# Designing a nanobody against DprA

The target is DNA processing protein DprA from an unclassified Methylobacterium, possibly a single domain of it.

Target sequence: MLARLKSAEPALRANGVASLYLFGSHARDEARDDSDIDVFVDPAPGVTFGFLPFMAAYEAIEAAVGARVDYGTRSGLHPVLRPTIERDAVRVF

Starting nanobody, numbered sequentially: DVQLVESGGGLVQPGGSLRLSCAASGRTDSILAMGWFRQAPGKEREFVVAIFDGGGTYDAVSLEGRFTISRDNAKNTVYLQINSLRPEDTAVYYCASALWFRGGGLGSEENFDYWGQGTLVTVSS

Predicted structure:
């Protein structure tokens, strides 16, 4: 999983992504075959990370993984879950 | 942690126009898109139109361009302009905001995280 996600690094950086994190069951090594893949990104400082770069990054991640992912930015994480997610997240790059 | 308040609903005549507003508050800098859905009596809620933080828009093809969304970024407010109103446009109109993307269609309800309580539009017959 991490190696596949890492392969998206050039495309994500080209779209203004500074970092990529894996979280949830895949990050805890508890994933089942039908588990959702959960990722979040941090935009590079000073970049307008609008809809087009947001969706281009999603498509690169989905292509690298070969499956649907639950995707957003760090600021989009649910406030109740955010401390736990940030603690357990694995930095891909 | 995002609150949405719709306004501007009411009774209108066929062929008329109406402008709905949706003011967002809370963590508004995390919003990637805002949009409108509607639910007519006895029907499932359906997508109308959305606007992304970069200004691009996406609307339901079946609505024939009668619904136009615009955004005031300084006020975190979106507007829905409804033209050439028809009796079948009678519905509760909901504002929604997207902070996360779960795949599927861009107008899918699963991609909208926070919802307003809705504003009623009634088109007289």
């Amino acid at each position: 999983m991490l190696a596949r996600l890492k392969s998206a690094e050039p495309a994500l950086r080209a779209n203004g992504v500074a970092s990529l994190y894996l979280f949830g069951s895949h990050a805890r090594d508890e994933a089942r075959d039908d588990s959702d893949i959960d990722v979040f990104v941090d935009p590079a400082p000073g970049v307008t990370f609008g809809f087009l770069p947001f969706m281009a990054a999603y498509e690169a991640i989905e292509a690298a993984v070969g499956a649907r992912v639950d995707y957003g930015t760090r600021s989009g994480l649910h406030p109740v879950l955010r401390p736990t997610i940030e603690r357990d997240a694995v930095r891909v790059f | 942690d995002v609150q949405l308040v719709e306004s501007g609903g009411g009774l209108v005549q066929p062929g008329g126009s109406l402008r709905l507003s949706c003011a967002a508050s809370g963590r508004t800098d995390s919003i990637l898109a805002m949009g409108w859905f509607r639910q007519a009596p006895g029907k499932e809620r359906e997508f109308v139109v959305a606007i992304f933080d970069g200004g691009g828009t996406y609307d339901a093809v079946s609505l024939e361009g009668r619904f136009t969304i615009s955004r005031d970024n300084a006020k975190n407010t979106v507007y829905l302009q409804i033209n050439s109103l028809r009796p079948e446009d009678t519905a509760v109109y909901y504002c929604a905001s997207a902070l996360w993307f779960r795949g599927g269609g861009l107008g899918s309800e699963e991609n909208f995280d926070y919802w307003g309580q809705g504003t009623l539009v009634t088109v007289s017959s």

All structures and binding outcomes here are computed, not measured.

## 1. R102T + G103S

How does R102T + G103S affect the predicted favourability of binding? It drops sharply from the starting design, the first reference. In CDR3, the backbone of R102 hydrogen-bonds to target R68, while G103 grazes target Y58, R68 and V69. The variant has no reliable pose, so the cause is unclear.

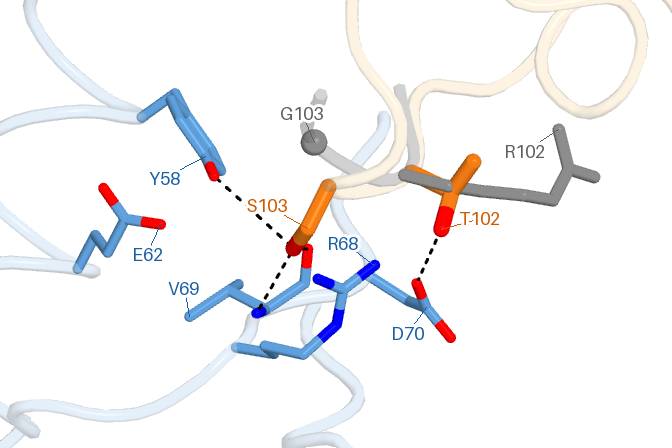
R102T + G103S near target Y58, R68 and V69, with old side chains gray, new ones orange and target residues blue. Throughout, dashed lines are the polar contacts of just the one model drawn; a bond that most other predictions lack is treated as absent in the text.

## 2. G54A + G104Y

Is G54A + G104Y predicted to improve binding? Yes, and this variant becomes the reference. In CDR3, Y104 lies against target R68, which glycine only brushed, plausibly because a ring offers arginine a broad face. In CDR2, previously unengaged position 54 now skims target T48, F49 and G50.

Nearby, binder G55 gains a backbone hydrogen bond with target F51, and binder F52 reaches target F54. Losses include the salt bridge from binder E110 to target R68. Either change could be responsible for the gain.

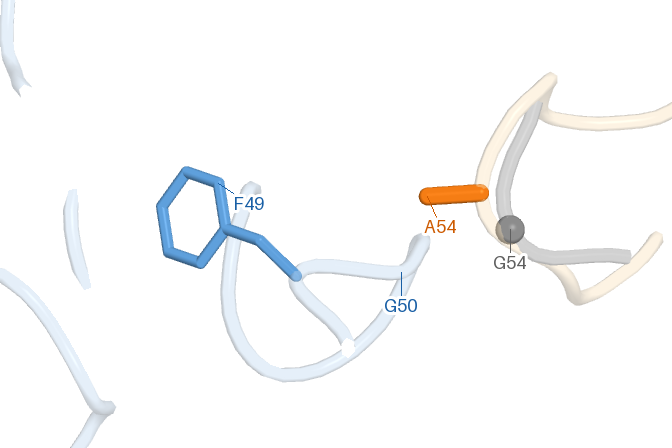
G54A beside target F49 and G50, with the old binder laid onto the new pose.

## 3. R102G + Y104D

What does R102G + Y104D do to predicted affinity? It lowers it greatly, and no convincing pose emerges. Both original CDR3 residues contact target R68. Aspartate might seem a natural partner for arginine, but it gives up the ring, while glycine at 102 may loosen the loop.

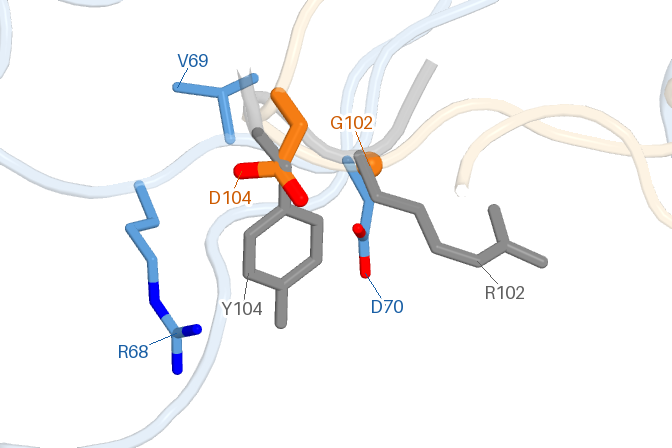
R102G + Y104D by target R68, V69 and D70.

## 4. F101Y + G103S

Does predicted binding rise after F101Y + G103S? No, it falls steeply, with no dependable pose. In CDR3, F101 nestles against target F54, M55, Y58 and Y71, and forms a backbone hydrogen bond with Y71. An added hydroxyl may suit this hydrophobic patch poorly, though G103S could also explain the loss.

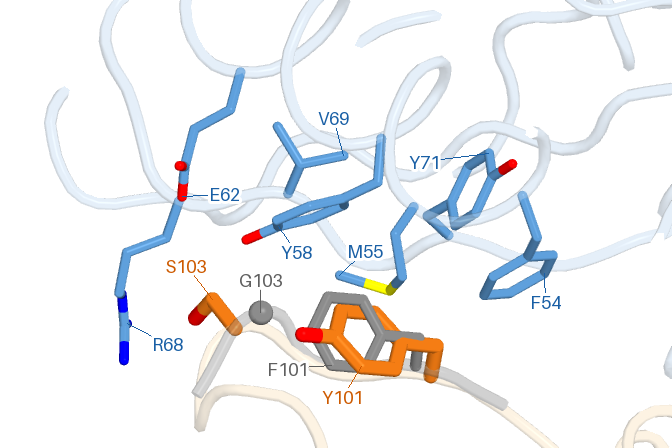
F101Y + G103S among target F54, M55, Y58, R68 and Y71.

## 5. L32F + G103S

Would L32F + G103S be preferred over the reference? No, the reference is predicted to bind far better, and the variant's placement is uncertain. L32 in CDR1 rests on target F54, where a bulkier ring may not fit. G103S again accompanies a large loss, hinting that this position needs glycine's small size or flexibility.

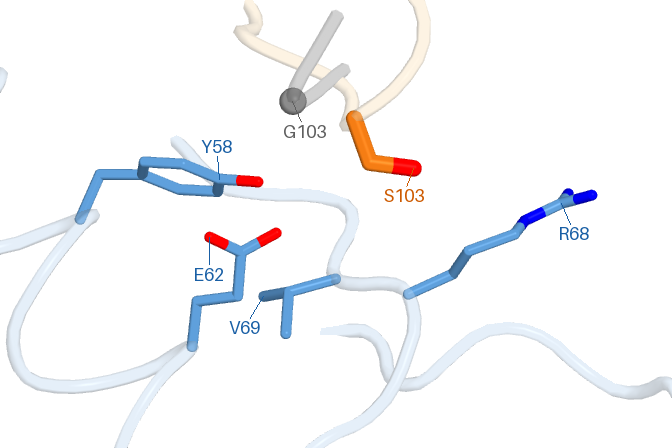
G103S near target Y58, E62, R68 and V69.

## 6. F52W + G56S

How does F52W + G56S compare with the reference in predicted affinity? It falls short. In CDR2, F52 touches target F51 and F54, but tryptophan keeps only F51. Serine at 56 sits closer against target F51 than glycine did, yet binder G55 loses its hydrogen bond to that residue and binder Y58 its contact. The added bulk may displace the loop.

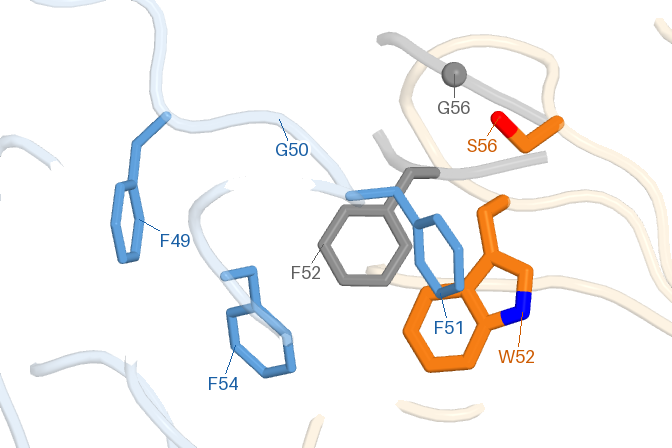
F52W + G56S beside target G50, F51 and F54.

## 7. A54E + F101M

How is the computed favourability of binding affected by A54E + F101M? It goes down a long way, leaving no trustworthy pose. Glutamate brings charge to where binder A54 skims the uncharged target T48, F49 and G50. Methionine stays hydrophobic but lacks the flat ring that probably suits the aromatic patch around binder position 101.

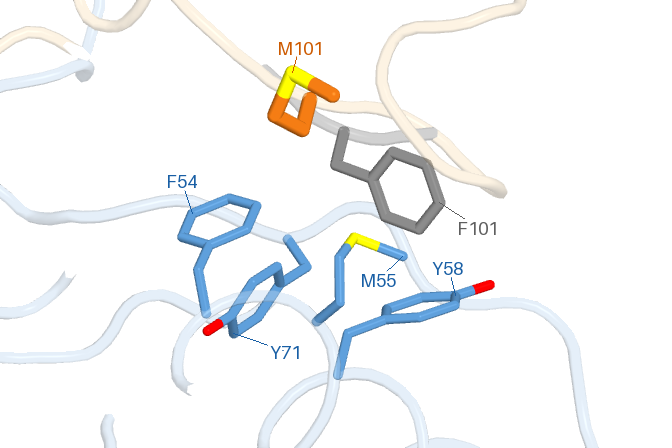
F101M against target F54, M55, Y58 and Y71.

## 8. L99F + R102H

Does L99F + R102H make the modelled binding stronger? Yes, and both CDR3 changes enter the reference. H102 keeps the backbone hydrogen bond to target R68 and adds a hydrogen bond to target D70, whose carboxylate is a good partner for histidine. F99, like leucine, only brushes target G76. The new bond is a plausible explanation, although neither change is tested alone.

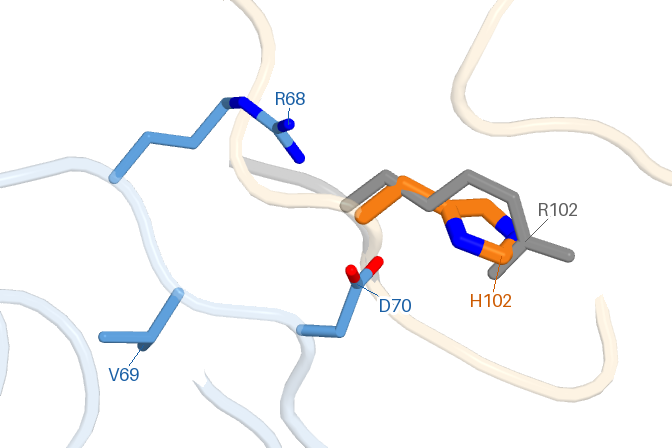
R102H beside target R68, V69 and D70.

## 9. T57M + Y58E

What happens to predicted affinity with T57M + Y58E? It declines. In CDR2, binder Y58 leans on target F51 and binder T57 grazes it, whereas neither replacement holds a steady contact. Charged glutamate is probably a poor substitute for a ring against this hydrophobic side chain.

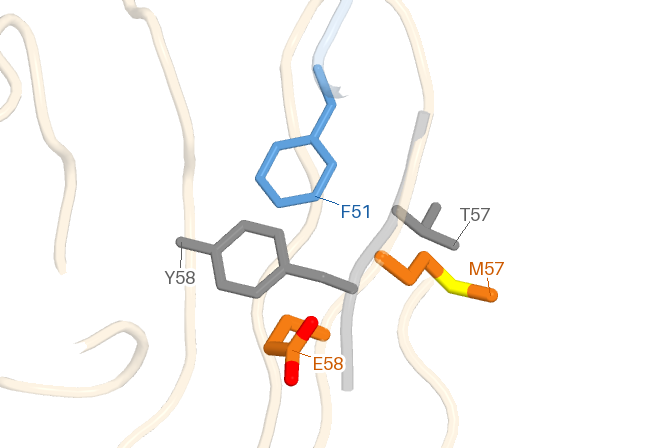
T57M + Y58E near target F51.

## 10. F52I + F99A

Is binding expected to rise after F52I + F99A? No, it falls substantially. Isoleucine at 52 retains target F51 but loses target F54, as tryptophan did, suggesting that phenylalanine has the shape to span both. Position 99 still only skims target G76, so any cost of shrinking it is not apparent from the contacts.

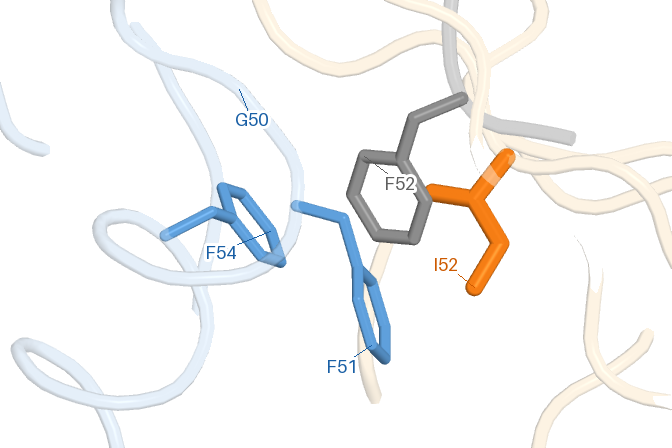
F52I beside target G50, F51 and F54.

## 11. T57Y + W100I

Would T57Y + W100I engage the target better than the reference? No, its predicted binding is much weaker, and its pose is unresolved. W100 in CDR3 occupies a site formed by target F23, F40, D70, Y71, G72, G76 and L77. Isoleucine may be too small to fill it, while tyrosine at 57 could crowd target F51.

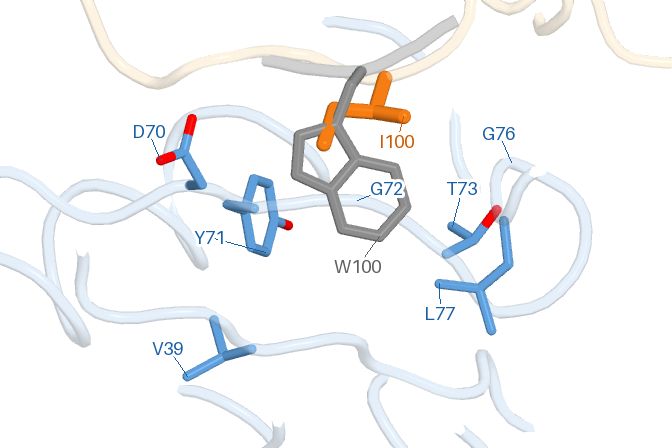
W100I near target Y71, G72, G76 and L77, with the variant laid onto the earlier design's pose.

## 12. S30D + F101I

Where does S30D + F101I stand against the reference in predicted affinity? Far below it. In CDR1, S30 hydrogen-bonds to the backbone of target S75; aspartate merely touches that residue. I101 keeps the backbone bond to target Y71 but loses target M55.

Binder H102 also loses its hydrogen bonds to target R68 and D70, and binder R27 approaches the like-charged target R82. A new backbone bond between binder G103 and target V69 apparently cannot compensate.

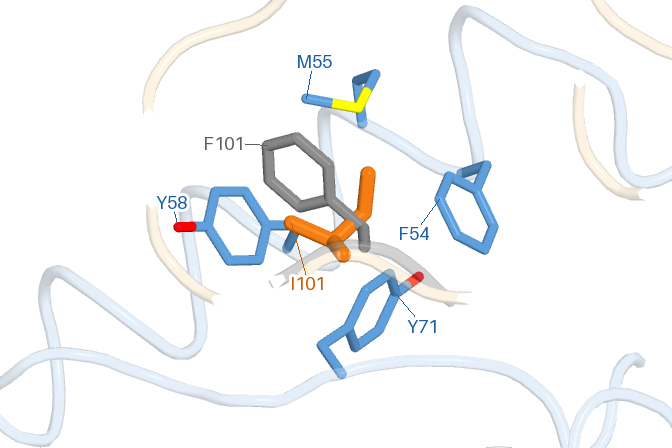
F101I among target F54, M55, Y58 and Y71.

## 13. W100S + Y104Q

How does W100S + Y104Q alter the predicted favourability of binding? It goes down markedly, and the binder cannot be placed with confidence. Serine would leave the site around target Y71, G72 and L77 largely empty, and glutamine removes the ring lying on target R68. Either loss could matter.

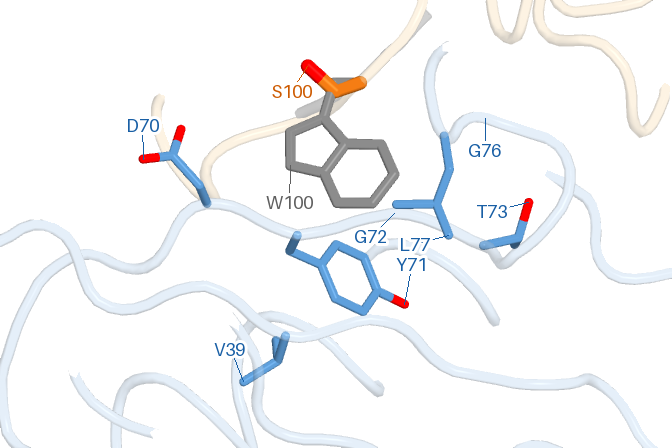
W100S near target Y71, G72, G76 and L77, with the variant laid onto the earlier design's pose.

## 14. S30T + G103A

Should S30T + G103A bind better, by prediction? No, much worse, with no credible pose. Threonine retains a hydroxyl that could bond to target S75, but adds a branch. Alanine adds just a methyl where G103 passes target Y58, E62, R68 and V69. Every variant replacing this glycine fares badly, suggesting a tight fit, though each carries another change too.

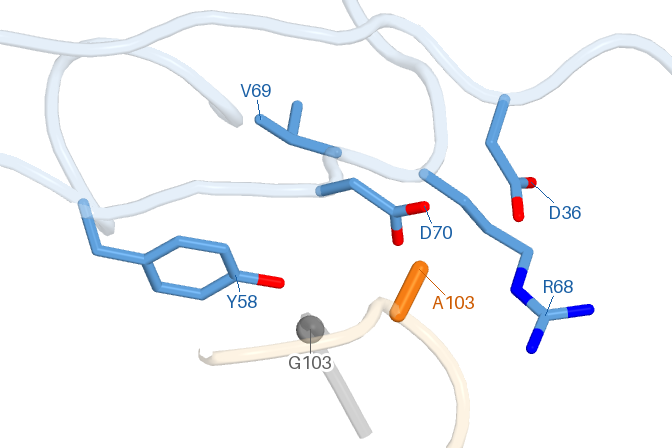
G103A near target Y58, R68 and V69.

## 15. W100F + G107E

What does W100F + G107E do to computed affinity? It raises it, making this the reference. F100 keeps tryptophan's contacts except target F40, so a smaller aromatic ring seems sufficient. Position 107 in CDR3 has no stable target contact before or after, and binder R27 regains a contact with target H78. The contacts do not clearly explain the gain or assign it to either change.

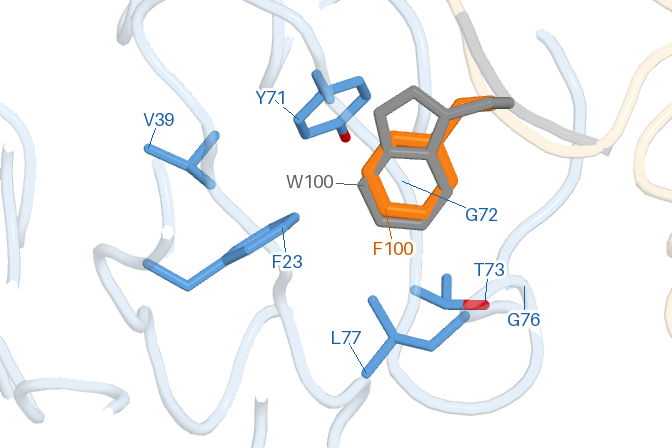
W100F among target F23, Y71, G72, G76 and L77.

## 16. Y58I + L106G

Does modelled binding go up after Y58I + L106G? No, it drops heavily, and no reliable pose remains. Binder Y58 and CDR3's L106 both press on target F51, with L106 also reaching target M55. Trimming both probably leaves this hydrophobic surface poorly covered.

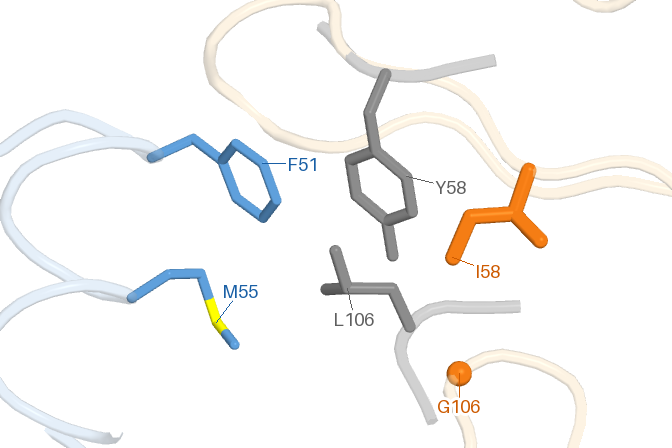
Y58I + L106G by target F51 and M55.

## 17. Y58L + F101G

Would Y58L + F101G be favoured over the reference? No, the reference is predicted to bind much better, and the variant's pose is uncertain. Leucine replaces the ring on target F51, while glycine removes the side chain lying against target F54, M55, Y58 and Y71. Emptying that patch is plausibly the larger cost.

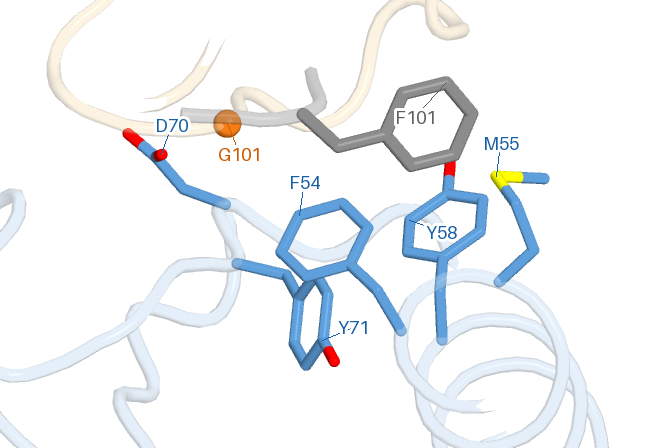
F101G near target F54, M55, Y58 and Y71.

## The resulting design

The best design is variant 15, carrying G54A + L99F + W100F + R102H + G104Y + G107E. It has a confidently modelled interface and is predicted to bind far better than the start.

Final sequence: DVQLVESGGGLVQPGGSLRLSCAASGRTDSILAMGWFRQAPGKEREFVVAIFDAGGTYDAVSLEGRFTISRDNAKNTVYLQINSLRPEDTAVYYCASAFFFHGYGLESEENFDYWGQGTLVTVSS

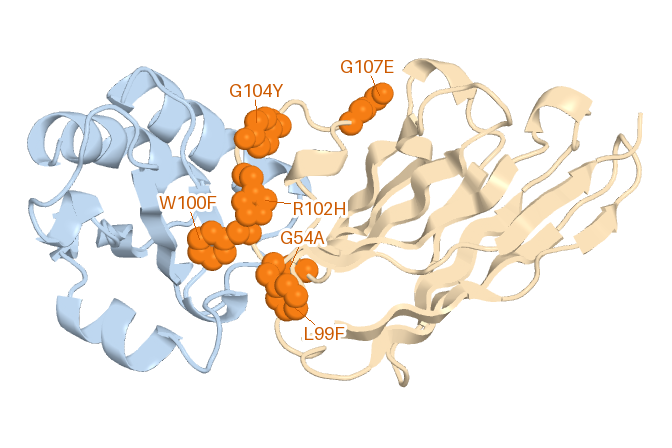
The whole final complex, with the target pale blue, the binder pale orange and side chains that differ from the start as orange spheres.

## What does this target want from a binder?

The predictions favour an aromatic core in CDR3: phenylalanine or tryptophan at 100 against target F23, Y71, G72 and L77, and phenylalanine at 101 against target F54, M55, Y58 and Y71. Beside it, they favour histidine at 102 bonding to target R68 and D70, glycine at 103, and tyrosine at 104 lying on target R68.

Around target F51, F54 and M55, they favour hydrophobic cover from binder L32, F52, Y58 and L106, with binder G55 supplying a backbone hydrogen bond. Binder R27 rests on target H78 and P79 in the final model.

They disfavour non-aromatic residues at binder positions 58, 100 and 104, replacements for F52 or F101, and any side chain at 103. Because all changes come in pairs, these preferences for individual positions remain inferences.